# An antibody Fv against an IS110 family transposase

A protein surface that mixes polar, charged and hydrophobic side chains poses a chemical problem: a binder has to cover the nonpolar parts while replacing the hydrogen bonds that the polar parts made with water. The site on this bacterial IS110 family transposase was such a surface, formed mostly by helices, with adjoining loops and a short stretch of strand.

Target sequence: MIYVEIDIAKDKHDCYIVTSDGVFISDNLRITNTLEGFNTLHSIISSNCQVASDVRIGLEATGHYGINLENFLRTKGYQLTIFNPLAVASFRKS

Starting Fv: VH: EVQLVQSGAEVKKPGSSVKVSCKASGYILADNPLHWVRQAPGQGLEWIGYIWAKYGVKKYAQKFQGRVTLTSDKSTSTAYMELSSLRSEDTAVYYCARASLAHWAFDVWGQGTTVTVSS VL: DIQMTQSPSSLSASVGDRVTITCRASEHVVTDLSWYQQKPGKVPKLLIYNADSLEEGVPSRFSGSGSGTDFTLTISSLQPEDVATYYCQHSYFYPYTFGQGTRLEIK

Computed backbone of the complex, before any changes:
């Protein structure tokens, strides 16, 4: 199981990728808010598992800046959880 | 202009190793995944694996796991594929190919390197 | 591993014919499918990416369609220079396997 937390911003997104055993695959991945950035994230995730159902992605609900990334990830078949900033901060610290 | 230029043809004995180079120009090699694909005489295309140096990612097809090693050298803009324990069925043309960051398809191909394995 | 199966394995057609080549994935690959052309003695060349998007410089007689498991490459009016072997490939999750190829010839 791969867990992905994404901090949404206007021009870039910070991504944290960890296994269910607590091993970080990446804790410093920054992608641009572009198709190239979205493909980068997908490729790193998909290089660490073989099916989309083994991935859980959490995004914070911060206005409209995450819409394009959200749509991209849904098109790739990922399951997304959208949550408020307080929940995101607590999740990120774990 | 983006180009991938590969090393020359090789003739090898069974049980030996081959190391094929792929020199990139017109872009930063590490920025894109670089894939390796082979084609045996009269056969189709077979995916071997890829390296994405910027993120430290390497992935190999199961068939080649344990026999293939993909590396790159940033200072020379050159990637390498090494295949060990060669057999006659490894006789093929070996290609390197760049994946587009926008769509992940292989938009630039090297010219191919013929590797012949015979006793 | 996701297997890609092309149909037909080979075909002959006349100049001007509409040609259809199919590709079936053993598992759902969303729209992460590309088509490549390999002319005799040449390296592969990208034609279609994302199932239906035409690569720059590729003639508009080429088109792609499909999603999930069933994909089609169409040449609306076959030209002599289209003699080649055509390959599909998925890029969804590794390994990124190719179809076995479809050899296209002119009658």

Every structure and binding outcome here came from computation rather than experiment. Residues are numbered sequentially along each chain, not by an antibody scheme, and binder residues are marked VH or VL. Each variant was compared with its parent, the best design up to that point.

## VL F93→Q

Introduced into the starting binder, VL F93→Q was a large setback for predicted binding. The phenylalanine, in CDR-L3, had nestled among target H42, S46, C49, Q50, V51, A52 and Y78. With glutamine, the Fv could not be placed reliably on the target. A flexible, polar amide was probably a poor replacement for a flat hydrophobic ring in this niche, and the parent was kept.

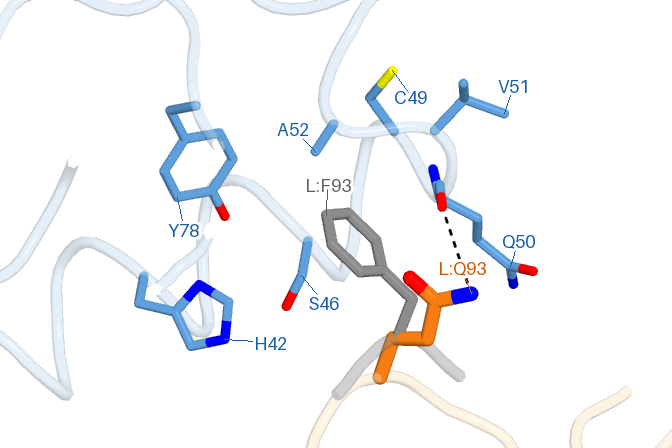
VL F93→Q, with the old side chain in gray, the new one in orange and target residues, including H42, V51 and Y78, in blue. Here and below, any dashes link polar atoms that lie close in one sampled model; the discussion ignores those that don't recur across predictions.

## VH H103→N + VL T31→I

In comparison to the parent, the binder carrying VH H103→N + VL T31→I showed essentially no change in predicted affinity. VH position 103, in CDR-H3, only grazed target N39 as either histidine or asparagine. VL position 31, in CDR-L1, made no lasting contact before or after. Both seemed peripheral, and the pair was not carried forward.

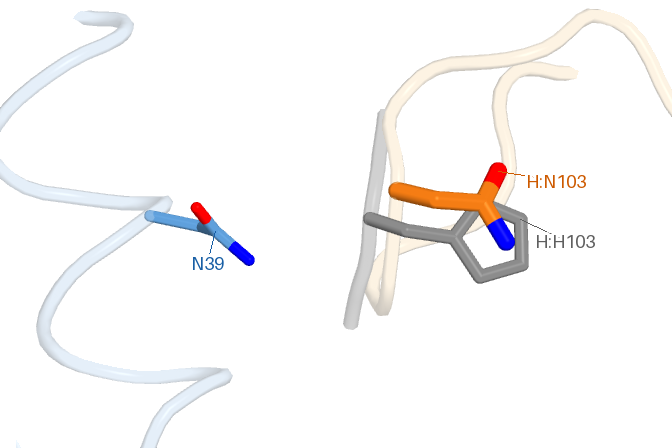
VH H103→N beside target N39.

## VL F93→G

The VL F93→G variant was predicted to bind far more weakly than the parent. Glycine removed the whole side chain that had lain against target H42, S46, the C49 to A52 stretch and Y78, and no dependable binding mode remained. The empty niche was the likely cause, perhaps together with a looser CDR-L3 backbone.

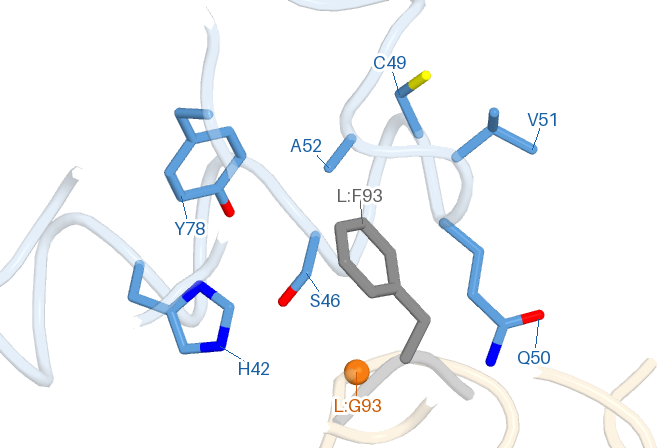
VL F93→G with target H42, S46, C49 to A52 and Y78.

## VH K59→N + VL Y92→N

Together, VH K59→N + VL Y92→N dealt a severe blow to modelled binding. VH K59, in CDR-H2, had rested on target S47 and hydrogen-bonded to its backbone. VL Y92, in CDR-L3, had lain against target H42 and K76, with a backbone hydrogen bond to H42 and another bond to the backbone of K76. The variant gave no trustworthy complex. Asparagine may have been too short at either position, but the two effects could not be separated.

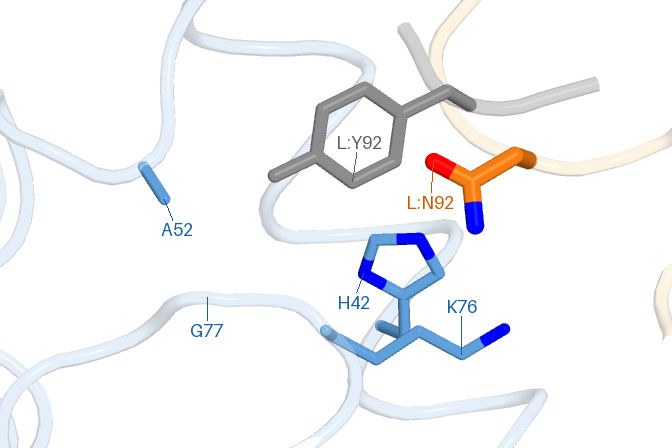
VL Y92→N with target H42, A52, K76 and G77.

## VH W52→H

Compared with the parent, the binder carrying VH W52→H showed a gain in predicted affinity. The CDR-H2 tryptophan had pressed against target T40, which the smaller histidine only brushed. New contacts appeared elsewhere: VH W104 reached target T40, and VL Y94 settled against target S43 and S46. Removing bulk may have let the neighbouring loops sit closer to the helix. This variant became the parent.

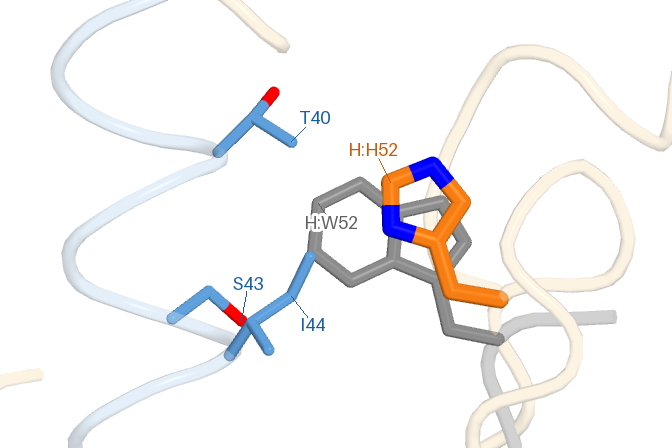
VH W52→H with target T40, S43 and I44.

## VL Y92→A

The VL Y92→A variant was expected to bind much more weakly than its new parent. Alanine retained a backbone able to hydrogen-bond but lacked the ring that had covered target H42 and K76, and the Fv's position became uncertain. The backbone alone was apparently not enough.

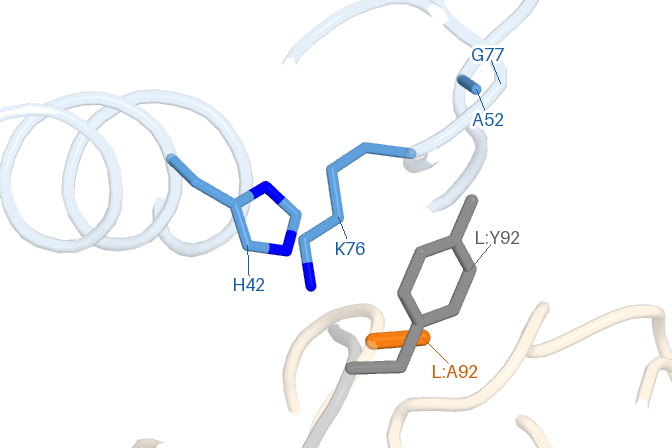
VL Y92→A with target H42, A52, K76 and G77.

## VL F93→M + VL Y94→R

In this binder, VL F93→M + VL Y94→R was a major setback for computed binding. In the parent, VL F93 filled its niche while VL Y94 hydrogen-bonded to target S43 and lay along S43, S46 and S47. The variant had no reliable docked arrangement. Trading both rigid CDR-L3 rings for flexible chains, one of them charged, plausibly spoiled the fit, though neither substitution could be blamed individually.

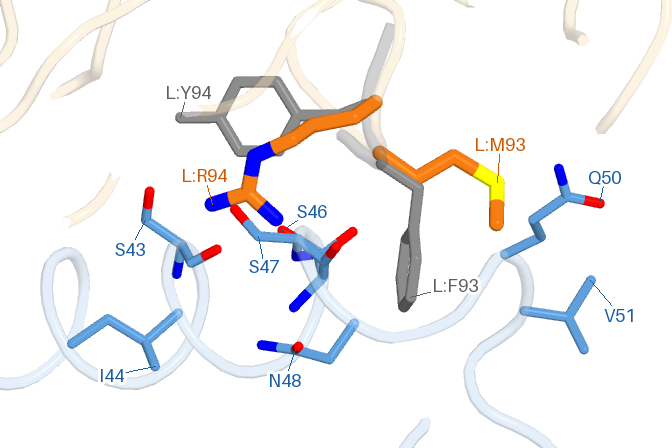
VL F93→M + VL Y94→R laid onto the parent's pose, with target residues including S43, S46, S47 and V51.

## VH H52→L + VL Y94→L

Relative to the parent, the binder carrying VH H52→L + VL Y94→L showed a loss of predicted affinity. VH L52 gave up the histidine's faint contact with target T40. VL L94 still touched target S47 but no longer reached S43 or S46, and it had no hydroxyl to bond with S43.

Elsewhere, VH W104 lost its hydrogen bond to target S43 and VL F93 lost contact with target H42, while VH K59 gained a hydrogen bond to target N48. The pattern suggested that tyrosine suited this serine-rich patch better, although the VH substitution may also have contributed. Neither was kept.

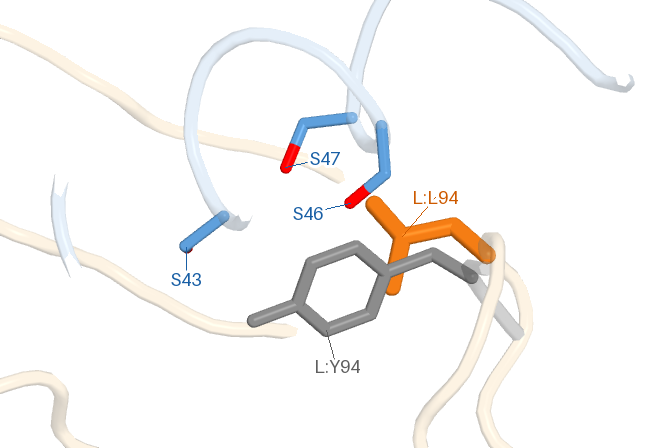
VL Y94→L with target S43, S46 and S47.

## VL Y92→F

The VL Y92→F variant was predicted to show far weaker binding than the parent. Phenylalanine preserved the ring that had met target H42 and K76, yet no convincing complex emerged. Only the hydroxyl had been removed, which pointed to the hydrogen bond with the backbone of target K76 as a key part of the tyrosine's role.

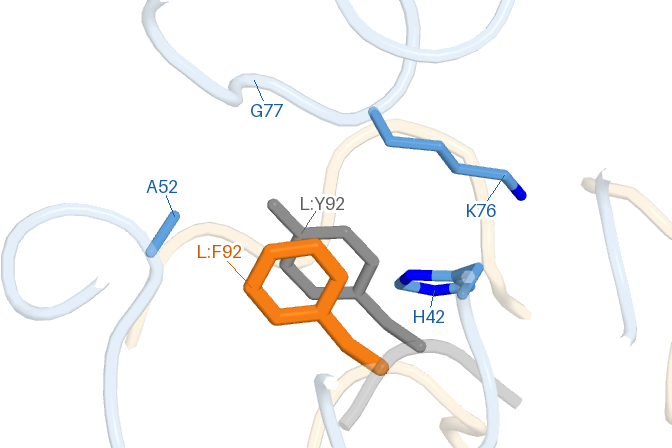
VL Y92→F with target H42, A52, K76 and G77.

## VH L101→I

Introduced into CDR-H3, VH L101→I set predicted binding back sharply. Leucine had leaned on target E36 and made a backbone hydrogen bond to target N39, whereas the isoleucine variant could not be positioned with confidence. Isoleucine has the same size but branches at the β carbon, next to the main chain, so it may have disturbed the loop shape supporting that bond.

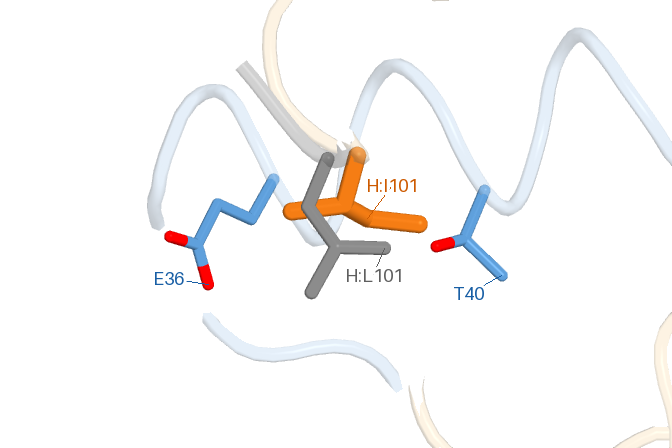
VH L101→I laid onto the parent's pose, with target E36 and T40.

## VL D32→Y

Against the parent, the binder carrying VL D32→Y showed a large loss of modelled affinity. The CDR-L1 aspartate had formed a salt bridge with target K76. Tyrosine removed the negative charge and added bulk, and either change could have explained why the binding mode was left unresolved.

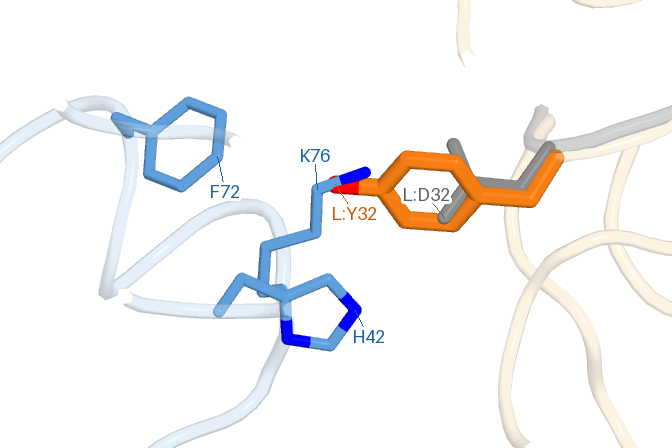
VL D32→Y laid onto the parent's pose, with target H42, F72 and K76.

## VL Y92→N

The VL Y92→N variant, this time with VH K59 intact, was expected to bind far less well than the parent. Again there was no reliable complex, so this substitution was damaging by itself in the current background. Asparagine can hydrogen-bond, but it probably could neither cover target H42 nor reach the backbone of target K76.

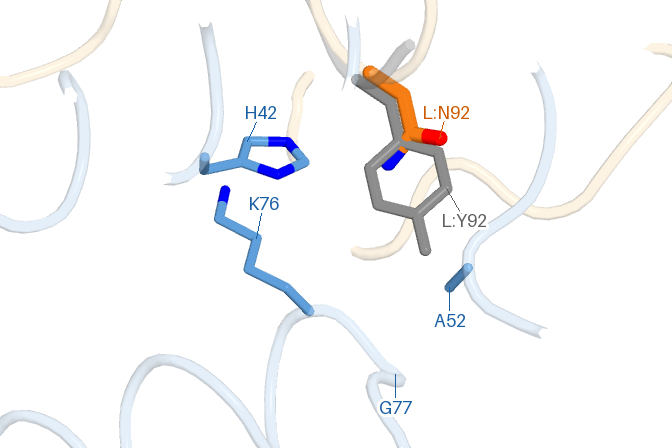
VL Y92→N laid onto the parent's pose, with target H42, A52, K76 and G77.

## VL D32→L

Placed in the same parent, VL D32→L was a heavy setback for predicted binding. Leucine resembles aspartate in shape but cannot form the salt bridge with target K76, and the Fv found no well-defined placement. Taken with the tyrosine result, this made lost charge a likelier explanation than bulk alone.

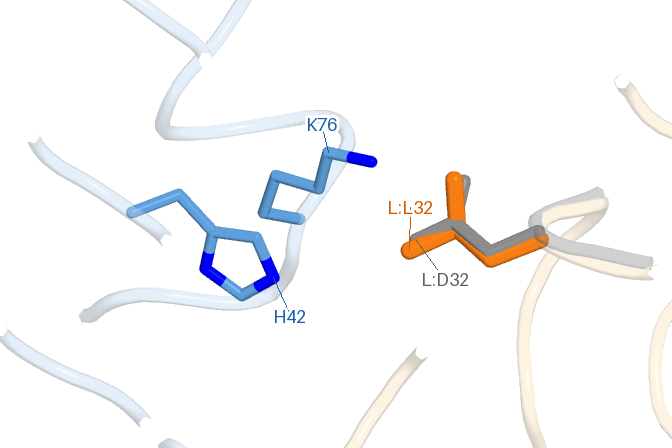
VL D32→L laid onto the parent's pose, with target H42 and K76.

## VH V57→I + VL Y92→H

In comparison to the parent, the binder carrying VH V57→I + VL Y92→H showed a steep drop in computed affinity. VH V57, in CDR-H2, had only skimmed target I44 and S47, while VL Y92 had held target H42 and K76. The new contacts were too uncertain to interpret. Earlier variants cast suspicion on the histidine, which lacks tyrosine's reach, but neither substitution was tried alone.

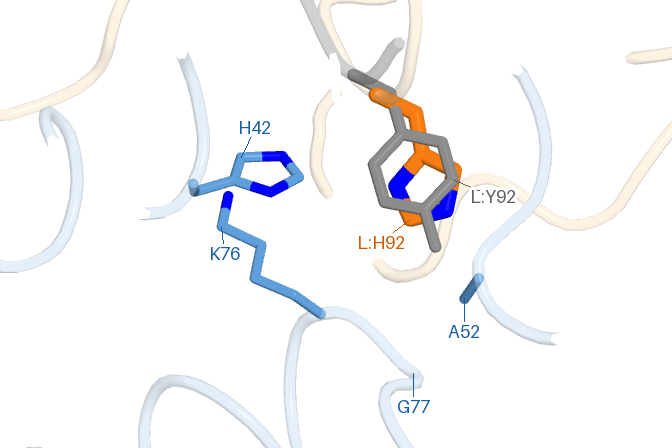
VL Y92→H with target H42, A52, K76 and G77.

## VH L101→D + VH W104→L

The VH L101→D + VH W104→L variant was predicted to bind more strongly than the parent. VH D101 kept the backbone hydrogen bond to target N39 and the contact with target E36, although this brought like charges together. Also in CDR-H3, VH W104 had touched target N39, T40 and S43 and hydrogen-bonded to S43, whereas leucine touched only N39. These contacts did not explain the gain. Both substitutions passed into the new parent.

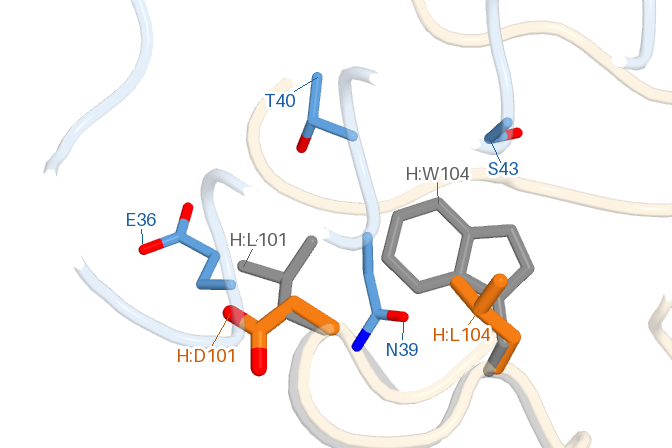
VH L101→D + VH W104→L with target E36, N39, T40 and S43.

## VH D101→L + VH H103→N

Introduced into that binder, VH D101→L + VH H103→N was an improvement for predicted binding. The restored leucine kept the contacts with target E36 and N39 without placing a negative charge beside E36. VH N103, like the histidine, only grazed target N39, and VH Y50 gained a contact with target S47. Relief of repulsion was a plausible reason, though a contribution from the asparagine could not be excluded. Both substitutions were kept.

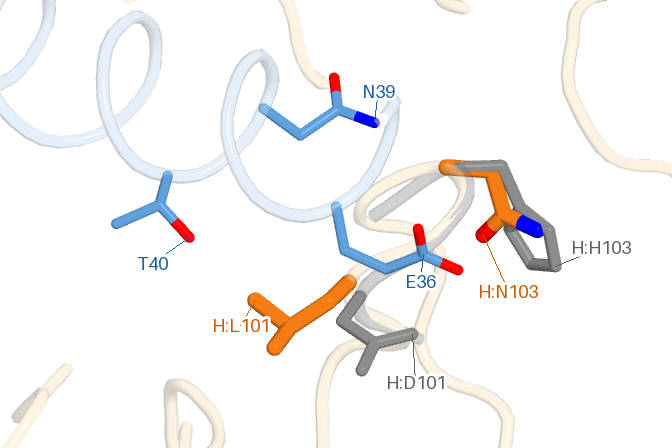
VH D101→L + VH H103→N with target E36, N39 and T40.

## The resulting design: VH W52→H + VH H103→N + VH W104→L

That last variant was the best overall, with a confidently modelled interface and far better predicted binding than the start. Its VL was unchanged.

Final Fv: VH: EVQLVQSGAEVKKPGSSVKVSCKASGYILADNPLHWVRQAPGQGLEWIGYIHAKYGVKKYAQKFQGRVTLTSDKSTSTAYMELSSLRSEDTAVYYCARASLANLAFDVWGQGTTVTVSS VL: DIQMTQSPSSLSASVGDRVTITCRASEHVVTDLSWYQQKPGKVPKLLIYNADSLEEGVPSRFSGSGSGTDFTLTISSLQPEDVATYYCQHSYFYPYTFGQGTRLEIK

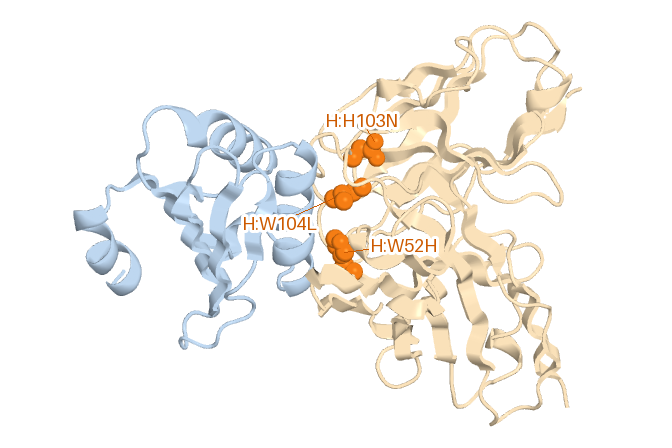
The whole final complex, with the target in pale blue, the binder in pale orange and the side chains of VH H52, N103 and L104 as orange spheres.

## What the predictions favored

On VL, the predictions favored an acidic side chain at position 32 facing target K76, tyrosine at 92 with both ring and hydroxyl, and phenylalanine at 93 in the niche by target H42, V51 and Y78. Tyrosine also appeared to suit VL position 94 along the target's serines, though that evidence came from paired substitutions.

On VH, they favored leucine at 101 beside target E36, with backbone hydrogen bonds from VH L101 and A102 to target N39. Histidine was preferred to tryptophan at VH position 52, and leucine at VH position 104 belonged to the best combinations. VH Y55 covered target L29, T40 and I44, VH V57 met target I44, and VH Y50 and K59 met target S47.

The predictions argued against neutralizing VL D32, replacing the CDR-L3 aromatics at VL positions 92 to 94, or putting β-branched isoleucine at VH position 101. More tentatively, they disfavored a negative charge next to target E36.